Designing a nanobody against translation initiation factor IF-3

A glutamate on a helix, enclosed by three of the starting nanobody's framework residues, is the landmark of this site on bacterial translation initiation factor IF-3. All structures and outcomes here are computed rather than measured, and real binding may differ.

Target sequence: MELARRVGLDLVEISPNAEPPVCKVMDFGKYKYEIQKKAQEAKKKQKVVEIKEIKIRPNIAEGDYGVKLKNARKFIAEGNKVRVSLQFKGREITHNELGFAVIQKFKADMSDVAKVELEPKLEGKQIFLVIIPN

Starting nanobody: QVQLQESGGGLVQPGGSLRLSCAASGFTFSNSDLSWVRQAPGEGREWVSSIFGDDGRPYYADSVKGRFTIARDNVKNTLYLLMDSLKSDDTAVYYCARLDLGTGIASWGQGTQVTVSS

Computed backbone of the complex, before any changes:
């Protein structure tokens, strides 16, 4: 019999004939197991978690935008942080509001699977956005 | 031909309200990426608010969040910016813009002046 079938939302009946001490022991064992499981999952996430960088141009073409978006979704699904950077060159900086609109659109298109760790901010000739898995 | 024309600007006291309008023609309005951008005297342009595609969800710069409301009327092909609790820092020319991802160039209106006098 698989133990997992009965571990759902509530305490599983371990044994109808068990004395209270047995229930306490099983509850204590489950508690330790859950802590170890959470620690192991956190360790796996930490080992897999990377910061993936996605670079976007202010004048990015629609097809290329779609590719960048697809890659970002893949990285988020893998448990990684994504740093989206938008670099201005030359006189492009005089139209940085367009870069903000593009990166805000990217944030919007990712909002179903990611949350914002660092809101878009202009630093030098770049706008940075950092998003993480929900 | 893409055309955007802003209106509704004016002189208002701090704490006042204004509604800006942007009449649009020459493109499919209902699924466009539409934005308000402003330029204060002597400063660069600042992104203010957007609605992207056919999704009605609005997005705002931190400087205007909670005070400004962007709205789109697909029947009248008009984008609105409802501005409440206006501050002197909101003084600027406000532009309606359509983001064109294929060219990286936004189409602009001529702008409407908003002046919040202290």
């Amino acid at each position: 019999m698989e133990l997992a079938r009965r571990v759902g939302l509530d305490l599983v009946e371990i044994s109808p004939n068990a004395e209270p001490p047995v229930c306490k022991v099983m509850d204590f064992g489950k508690y330790k197991y859950e802590i170890q499981k959470k620690a192991q999952e956190a360790k796996k996430k930490q080992k897999v978690v990377e910061i993936k960088e996605i670079k976007i141009r202010p004048n990015i073409a629609e097809g290329d935008y779609g590719v960048k978006l697809k890659n970002a979704r893949k990285f988020i699904a893998e448990g990684n942080k994504v740093r989206v950077s938008l670099q201005f060159k030359g006189r492009e900086i005089t139209h940085n509001e367009l870069g903000f609109a593009v990166i805000q659109k990217f944030k919007a298109d990712m909002s179903d699977v990611a949350k914002v760790e660092l809101e878009p901010k202009l630093e030098g000739k770049q706008i940075f956005l950092v998003i993480i898995p929900n | 031909q893409v055309q955007l024309q802003e209106s509704g600007g004016g002189l208002v006291q701090p704490g006042g309200s204004l509604r800006l309008s942007c009449a649009a023609s020459g493109f499919t309005f209902s699924n466009s990426d539409l934005s308000w951008v402003r330029q204060a005297p002597g400063e660069g342009r600042e992104w203010v608010s957007s609605i992207f595609g056919d999704d009605g969800r609005p997005y705002y710069a931190d400087s205007v969040k909670g005070r400004f409301t962007i709205a789109r009327d697909n029947v009248k092909n008009t984008l609105y910016l409802l501005m409440d609790s206006l501050k002197s820092d909101d003084t600027a020319v406000y532009y309606c813009a359509r983001l064109d991802l294929g060219t990286g160039i936004a189409s602009w209106g001529q702008g409407t002046q908003v002046t919040v006098s202290s």

Numbering is sequential along each chain and follows no antibody scheme. The glutamate is target E97, which touches binder V37 and W108 and forms a salt bridge with R45. Binder W47 rests on target F100, A101 and Q104, and all three binding loops, CDR1 to CDR3, add contacts.

Would the S35H, G56N variant be expected to bind better or worse than the starting design?

Prediction: Better, and it becomes the best design so far. In CDR1, S35 only grazes target A101, whereas the larger histidine packs against target L98. Position 56 in CDR2 has no stable contact before or after. The nanobody shifts: its R45 hydrogen-bonds to the backbone of target T94, F52 trades target Q104 for A101 and V102, and D33 loses its salt bridge with target K105. Better hydrophobic packing may explain the gain, though neither mutation is tested alone.

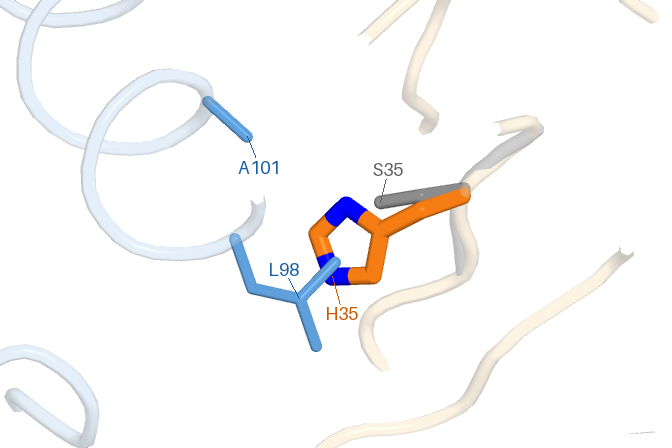
S35H near target L98 and A101, with the old binder laid onto the new pose, the old side chain gray, the new one orange and target residues blue. Only one of the repeated predictions is pictured each time, with dashes for its possible hydrogen bonds; the text follows the consensus of the predictions, so the two can differ.

Is R57Y worth synthesizing if the goal is tighter predicted binding?

Prediction: No, it probably binds far worse. Binder R57 in CDR2 forms a salt bridge with target D109, and with tyrosine there the nanobody has no reliable placement. Losing the charge, fitting in a rigid ring, or both could be responsible.

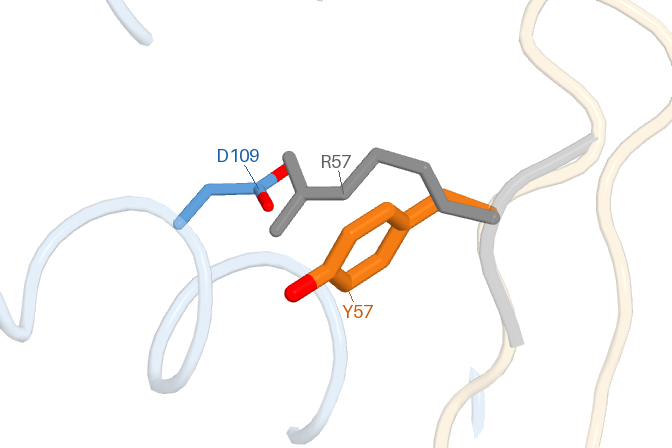
R57Y near target D109, with the variant laid onto the earlier design's pose.

Is the F52T, D54R, G102Y variant modelled as worse at binding than the best design so far?

Prediction: No, they are comparable, and the mutations are not kept. In CDR2, T52 still touches target K105 but gives up A101 and V102. D54 pairs with target K105 while sitting near the like-charged E62; R54 pairs with E62 instead. In CDR3, Y102 loses glycine's faint contact with target N59, while framework D62 gains a salt bridge with target K107. Better charge matching may offset the lost packing.

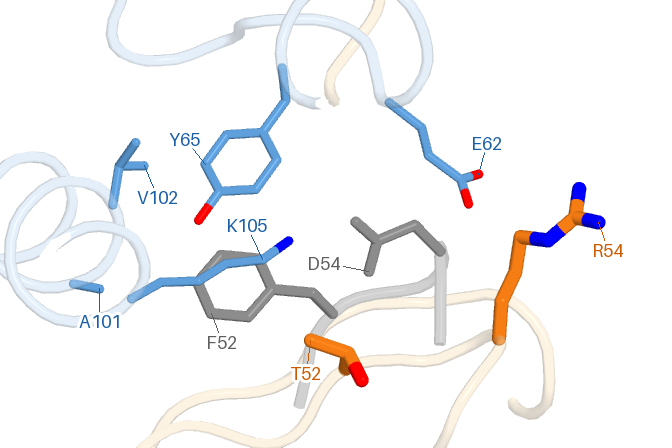
F52T and D54R with target E62, Y65, A101, V102 and K105.

What is the call on H35S with R57K: keep, cut or indifferent?

Prediction: Cut; computed binding worsens sharply, and no dependable complex emerges. Serine removes the ring that lies against target L98, while lysine keeps the charge facing target D109 but changes its reach. The lost packing is a plausible cause, although this pair cannot separate the two effects.

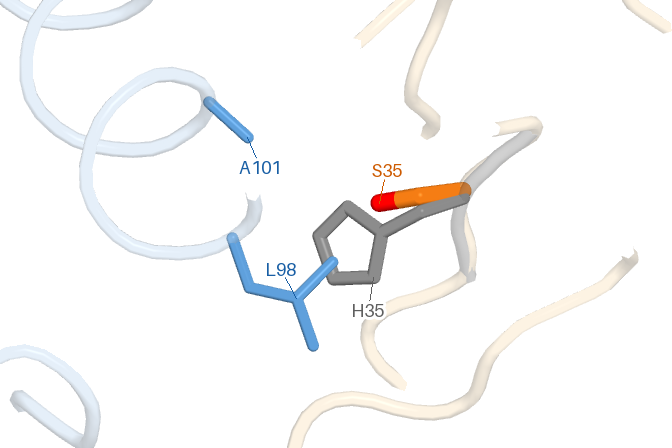
H35S near target L98 and A101, with the variant laid onto the earlier design's pose.

Does the L101D, T103Q, G104Q variant improve predicted binding, or is it a liability?

Prediction: It is a severe liability. In the best design so far, L101 packs against target N59 and hydrogen-bonds to it through the backbone, T103 brushes the same residue, and the G104 backbone bonds to target H95. The variant cannot be placed with confidence. Added charge and bulk may disturb the CDR3 shape that supports these bonds.

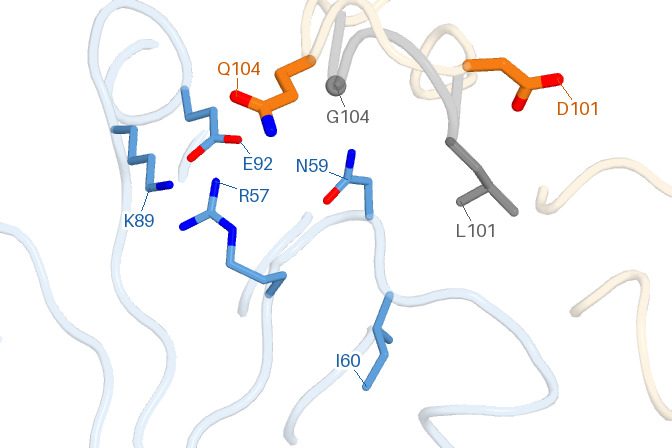
G104Q and L101D with target R57, N59, I60, K89 and E92.

Would the H35Y, L99H, G102H variant be expected to bind better or worse than the best design so far?

Prediction: Far worse, with no convincing docked arrangement. Beforehand, H35 sits against target L98, while L99 packs against target N59 and G102 just reaches it. All three replacements add bulk, so crowding is possible, but none can be singled out.

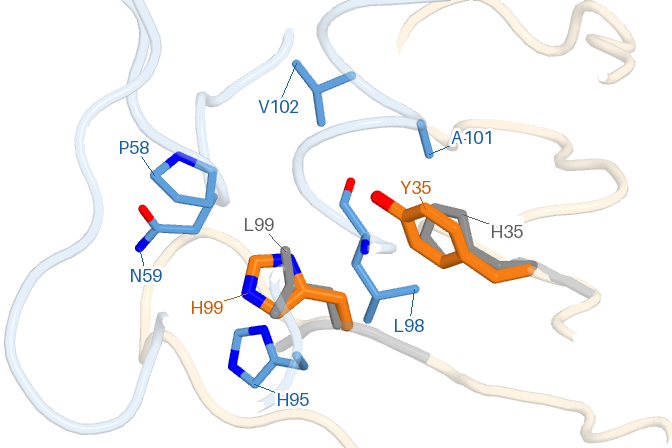
L99H and H35Y near target P58, N59, H95 and L98, with the variant laid onto the earlier design's pose.

Is L99F with G102K worth making for tighter predicted binding?

Prediction: No, it probably binds much worse. Both original CDR3 residues lie by target N59, and the variant's position on the target is uncertain. Phenylalanine is still hydrophobic, so shape may matter at 99, or the loop may need glycine's flexibility at 102.

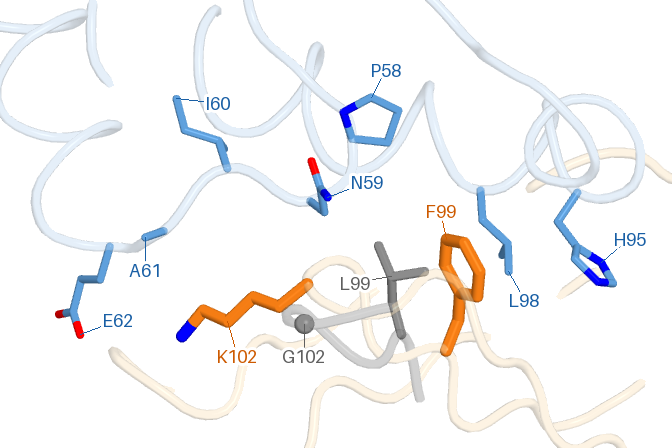
L99F and G102K with target P58 through E62, H95 and L98.

Is G104H expected to bind worse than the best design so far?

Prediction: Yes, far worse. G104 makes a backbone hydrogen bond to target H95, and replacing it is enough to leave no trustworthy bound structure. Glycine probably permits a close approach or a backbone turn that larger residues resist, which also fits the earlier variant containing G104Q.

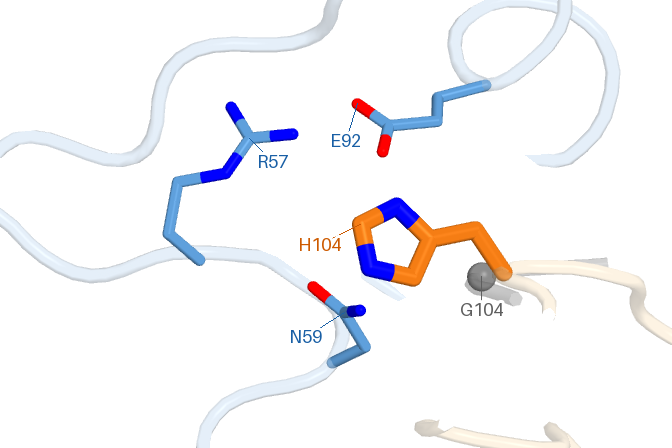
G104H near target R57, N59 and E92, with the variant laid onto the earlier design's pose.

Keep, cut or indifferent: where do Y59D, L101Q and A106S together fall?

Prediction: Cut; modelled binding drops steeply, with no settled pose. Y59 in CDR2 lies across target K105, A108 and D109 and hydrogen-bonds to D109. In CDR3, L101 contacts target N59 and A106 contacts target H95. Each mutation makes a packing residue more polar, and any could contribute.

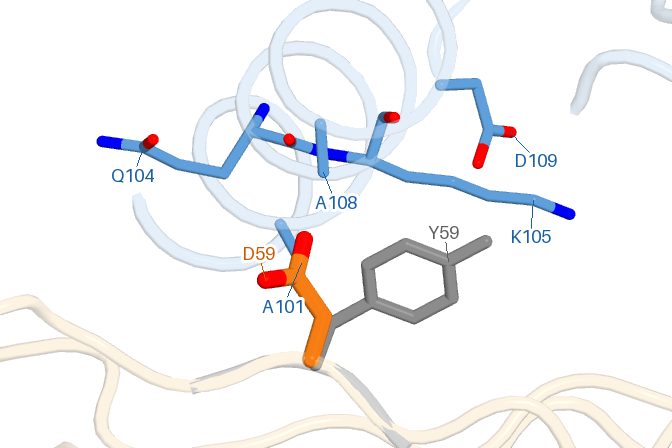
Y59D near target K105, A108 and D109, with the variant laid onto the earlier design's pose.

Does the D33N, R57K, I105L variant improve computed binding, or is it a liability?

Prediction: It improves it, and all three mutations join the best design so far. Position 33 in CDR1 has no lasting contact either way, K57 drops arginine's salt bridge with target D109, and L105 in CDR3 gains a light touch on target R91. Binder D55 gains a salt bridge with target K105. These contacts do not clearly explain the improvement. Since R57K is tolerated here, H35S looks the likelier cause of their earlier joint loss.

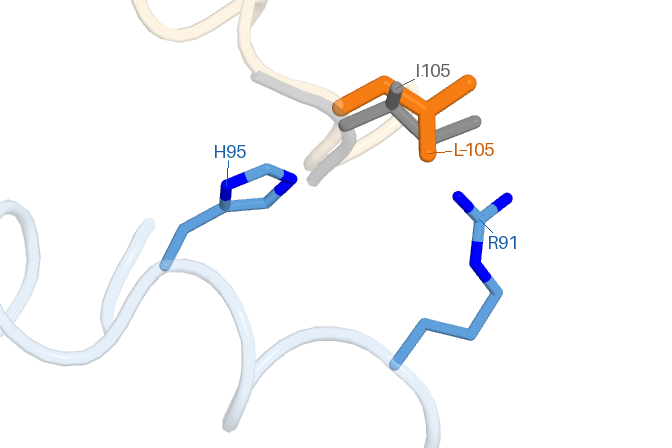
I105L with target R91 and H95.

Would F52W with L101S be expected to bind better or worse than the best design so far?

Prediction: Neither; it is about the same and is not carried forward. W52 covers target A101, V102 and K105, as phenylalanine does. S101 loses the packing against target N59 but keeps the backbone hydrogen bond, suggesting that leucine is dispensable here. Binder D54 and D55 lose their salt bridges with target K105, perhaps partly offset by D55 leaving the like-charged target D109.

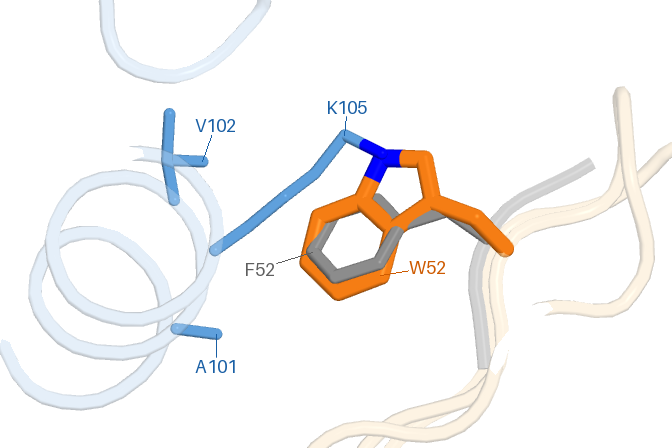
F52W with target A101, V102 and K105.

If the aim is tighter predicted binding, does Y59E merit synthesis?

Prediction: No, it is likely to bind far worse, and no credible complex forms. Glutamate removes the ring that spans target K105, A108 and D109. It also replaces a hydrogen-bond donor to D109 with a negative charge, which probably repels that aspartate.

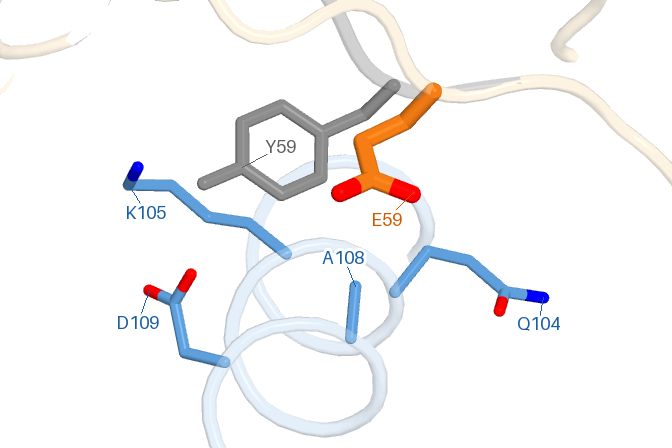
Y59E with target Q104, K105, A108 and D109.

Is L99H modelled as a weaker binder than the best design so far?

Prediction: Yes, it is worse. Histidine retains leucine's contacts with target N59 and L98 and even adds P58. Touching more residues need not help: a polar, rigid ring may suit this largely nonpolar spot less well than leucine does.

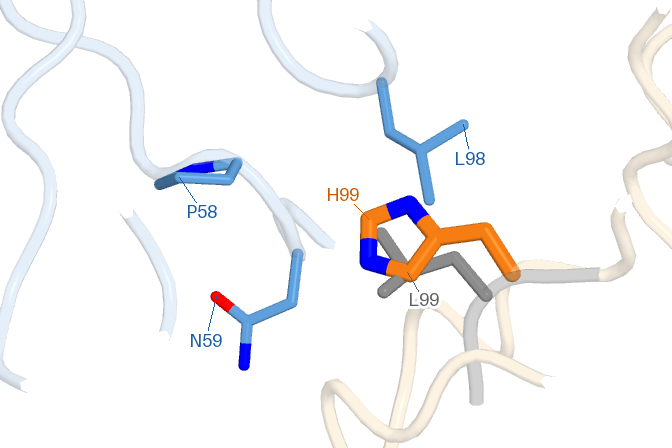
L99H with target P58, N59 and L98.

What is the call on Y59D alone: keep, cut or indifferent?

Prediction: Cut; expected binding worsens greatly, and the nanobody finds no clear seat. Like glutamate, aspartate gives up tyrosine's packing and presumably brings an acid toward target D109. This mutation could by itself account for the earlier loss alongside L101Q and A106S.

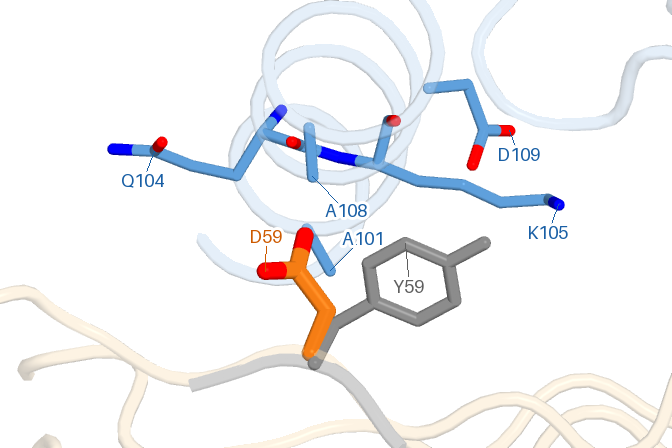
Y59D with target A101, Q104, K105, A108 and D109, the variant laid onto the earlier design's pose.

Do S50K, L101I and L105F together help predicted binding, or are they a liability?

Prediction: They are a major liability, leaving the binding mode unresolved. Beforehand, S50 in CDR2 skims target A101, L101 holds target N59, and L105 grazes target R91. A long, charged lysine may not fit against the helix at A101, but the CDR3 mutations could also be responsible.

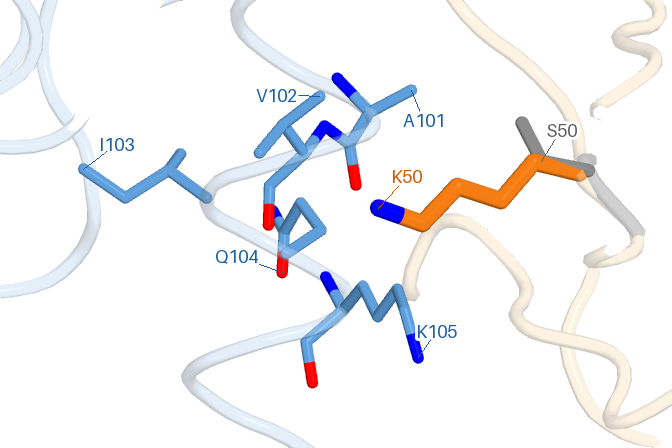
S50K near target A101 through K105, with the variant laid onto the earlier design's pose.

Would the A97V, L99I, L101Q variant be expected to bind better or worse than the best design so far?

Prediction: Much worse, with no reliable structure to inspect. The original CDR3 residues cover a shared patch: A97 meets target L98, L101 meets target N59, and L99 meets both. Valine and isoleucine branch close to the backbone and might distort that fit, though their effects cannot be separated from L101Q.

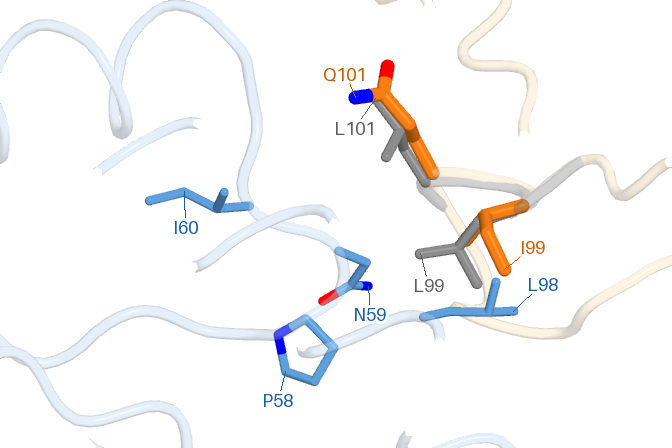
L99I and L101Q with target P58, N59, I60 and L98.

Is D54Q worth synthesizing for tighter predicted binding?

Prediction: Yes, likely worth it; it fares better and is kept. D54 forms a salt bridge with target K105 but also presses against the acidic target E62, whereas Q54 makes no persistent contact. Binder D55 loses both its bridge to target K105 and its closeness to target D109, and W108 leaves target E97. Less repulsion between acids may outweigh these losses, but the contacts do not settle it.

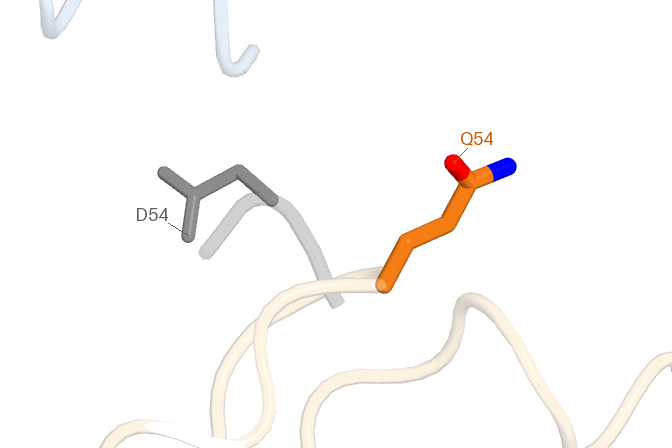
D54Q with the old binder laid onto the new pose and no target residue close enough to draw.

This variant is the best overall. It carries D33N, S35H, D54Q, G56N, R57K and I105L, has a confidently modelled interface, and is predicted to bind far better than the start.

Final nanobody: QVQLQESGGGLVQPGGSLRLSCAASGFTFSNSNLHWVRQAPGEGREWVSSIFGQDNKPYYADSVKGRFTIARDNVKNTLYLLMDSLKSDDTAVYYCARLDLGTGLASWGQGTQVTVSS

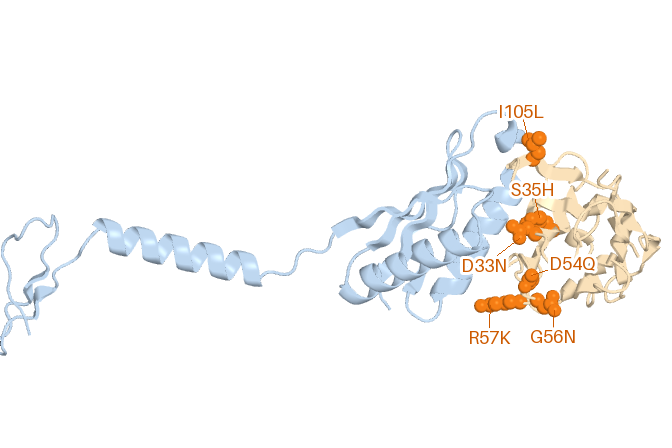
The whole final complex, with the target pale blue, the binder pale orange and side chains that differ from the start as orange spheres.

The predictions favor a binder that covers the target helix with both framework and loops. Binder V37 and a positive R45 hold target E97, while H35, a small A97, L99 and W108 surround target L98. Aromatic W47 and F52 cover the patch around target A101, although position 52 accepts other residues in combination. Tyrosine at 59 packs against and hydrogen-bonds to target D109. At the edge of the final complex, binder K57 pairs with target D109 and binder D62 with target K107.

In CDR3, the predictions favor leucine at 99, glycine at 104, and backbone hydrogen bonds from 101 and 104 to target N59 and H95. In CDR2, they prefer neutral glutamine to aspartate at 54. They argue most directly against an acid at 59, tyrosine at 57, and histidine at 99 or 104. Replacing H35 or putting lysine at 50 also looks risky, though that evidence comes only from combined mutations.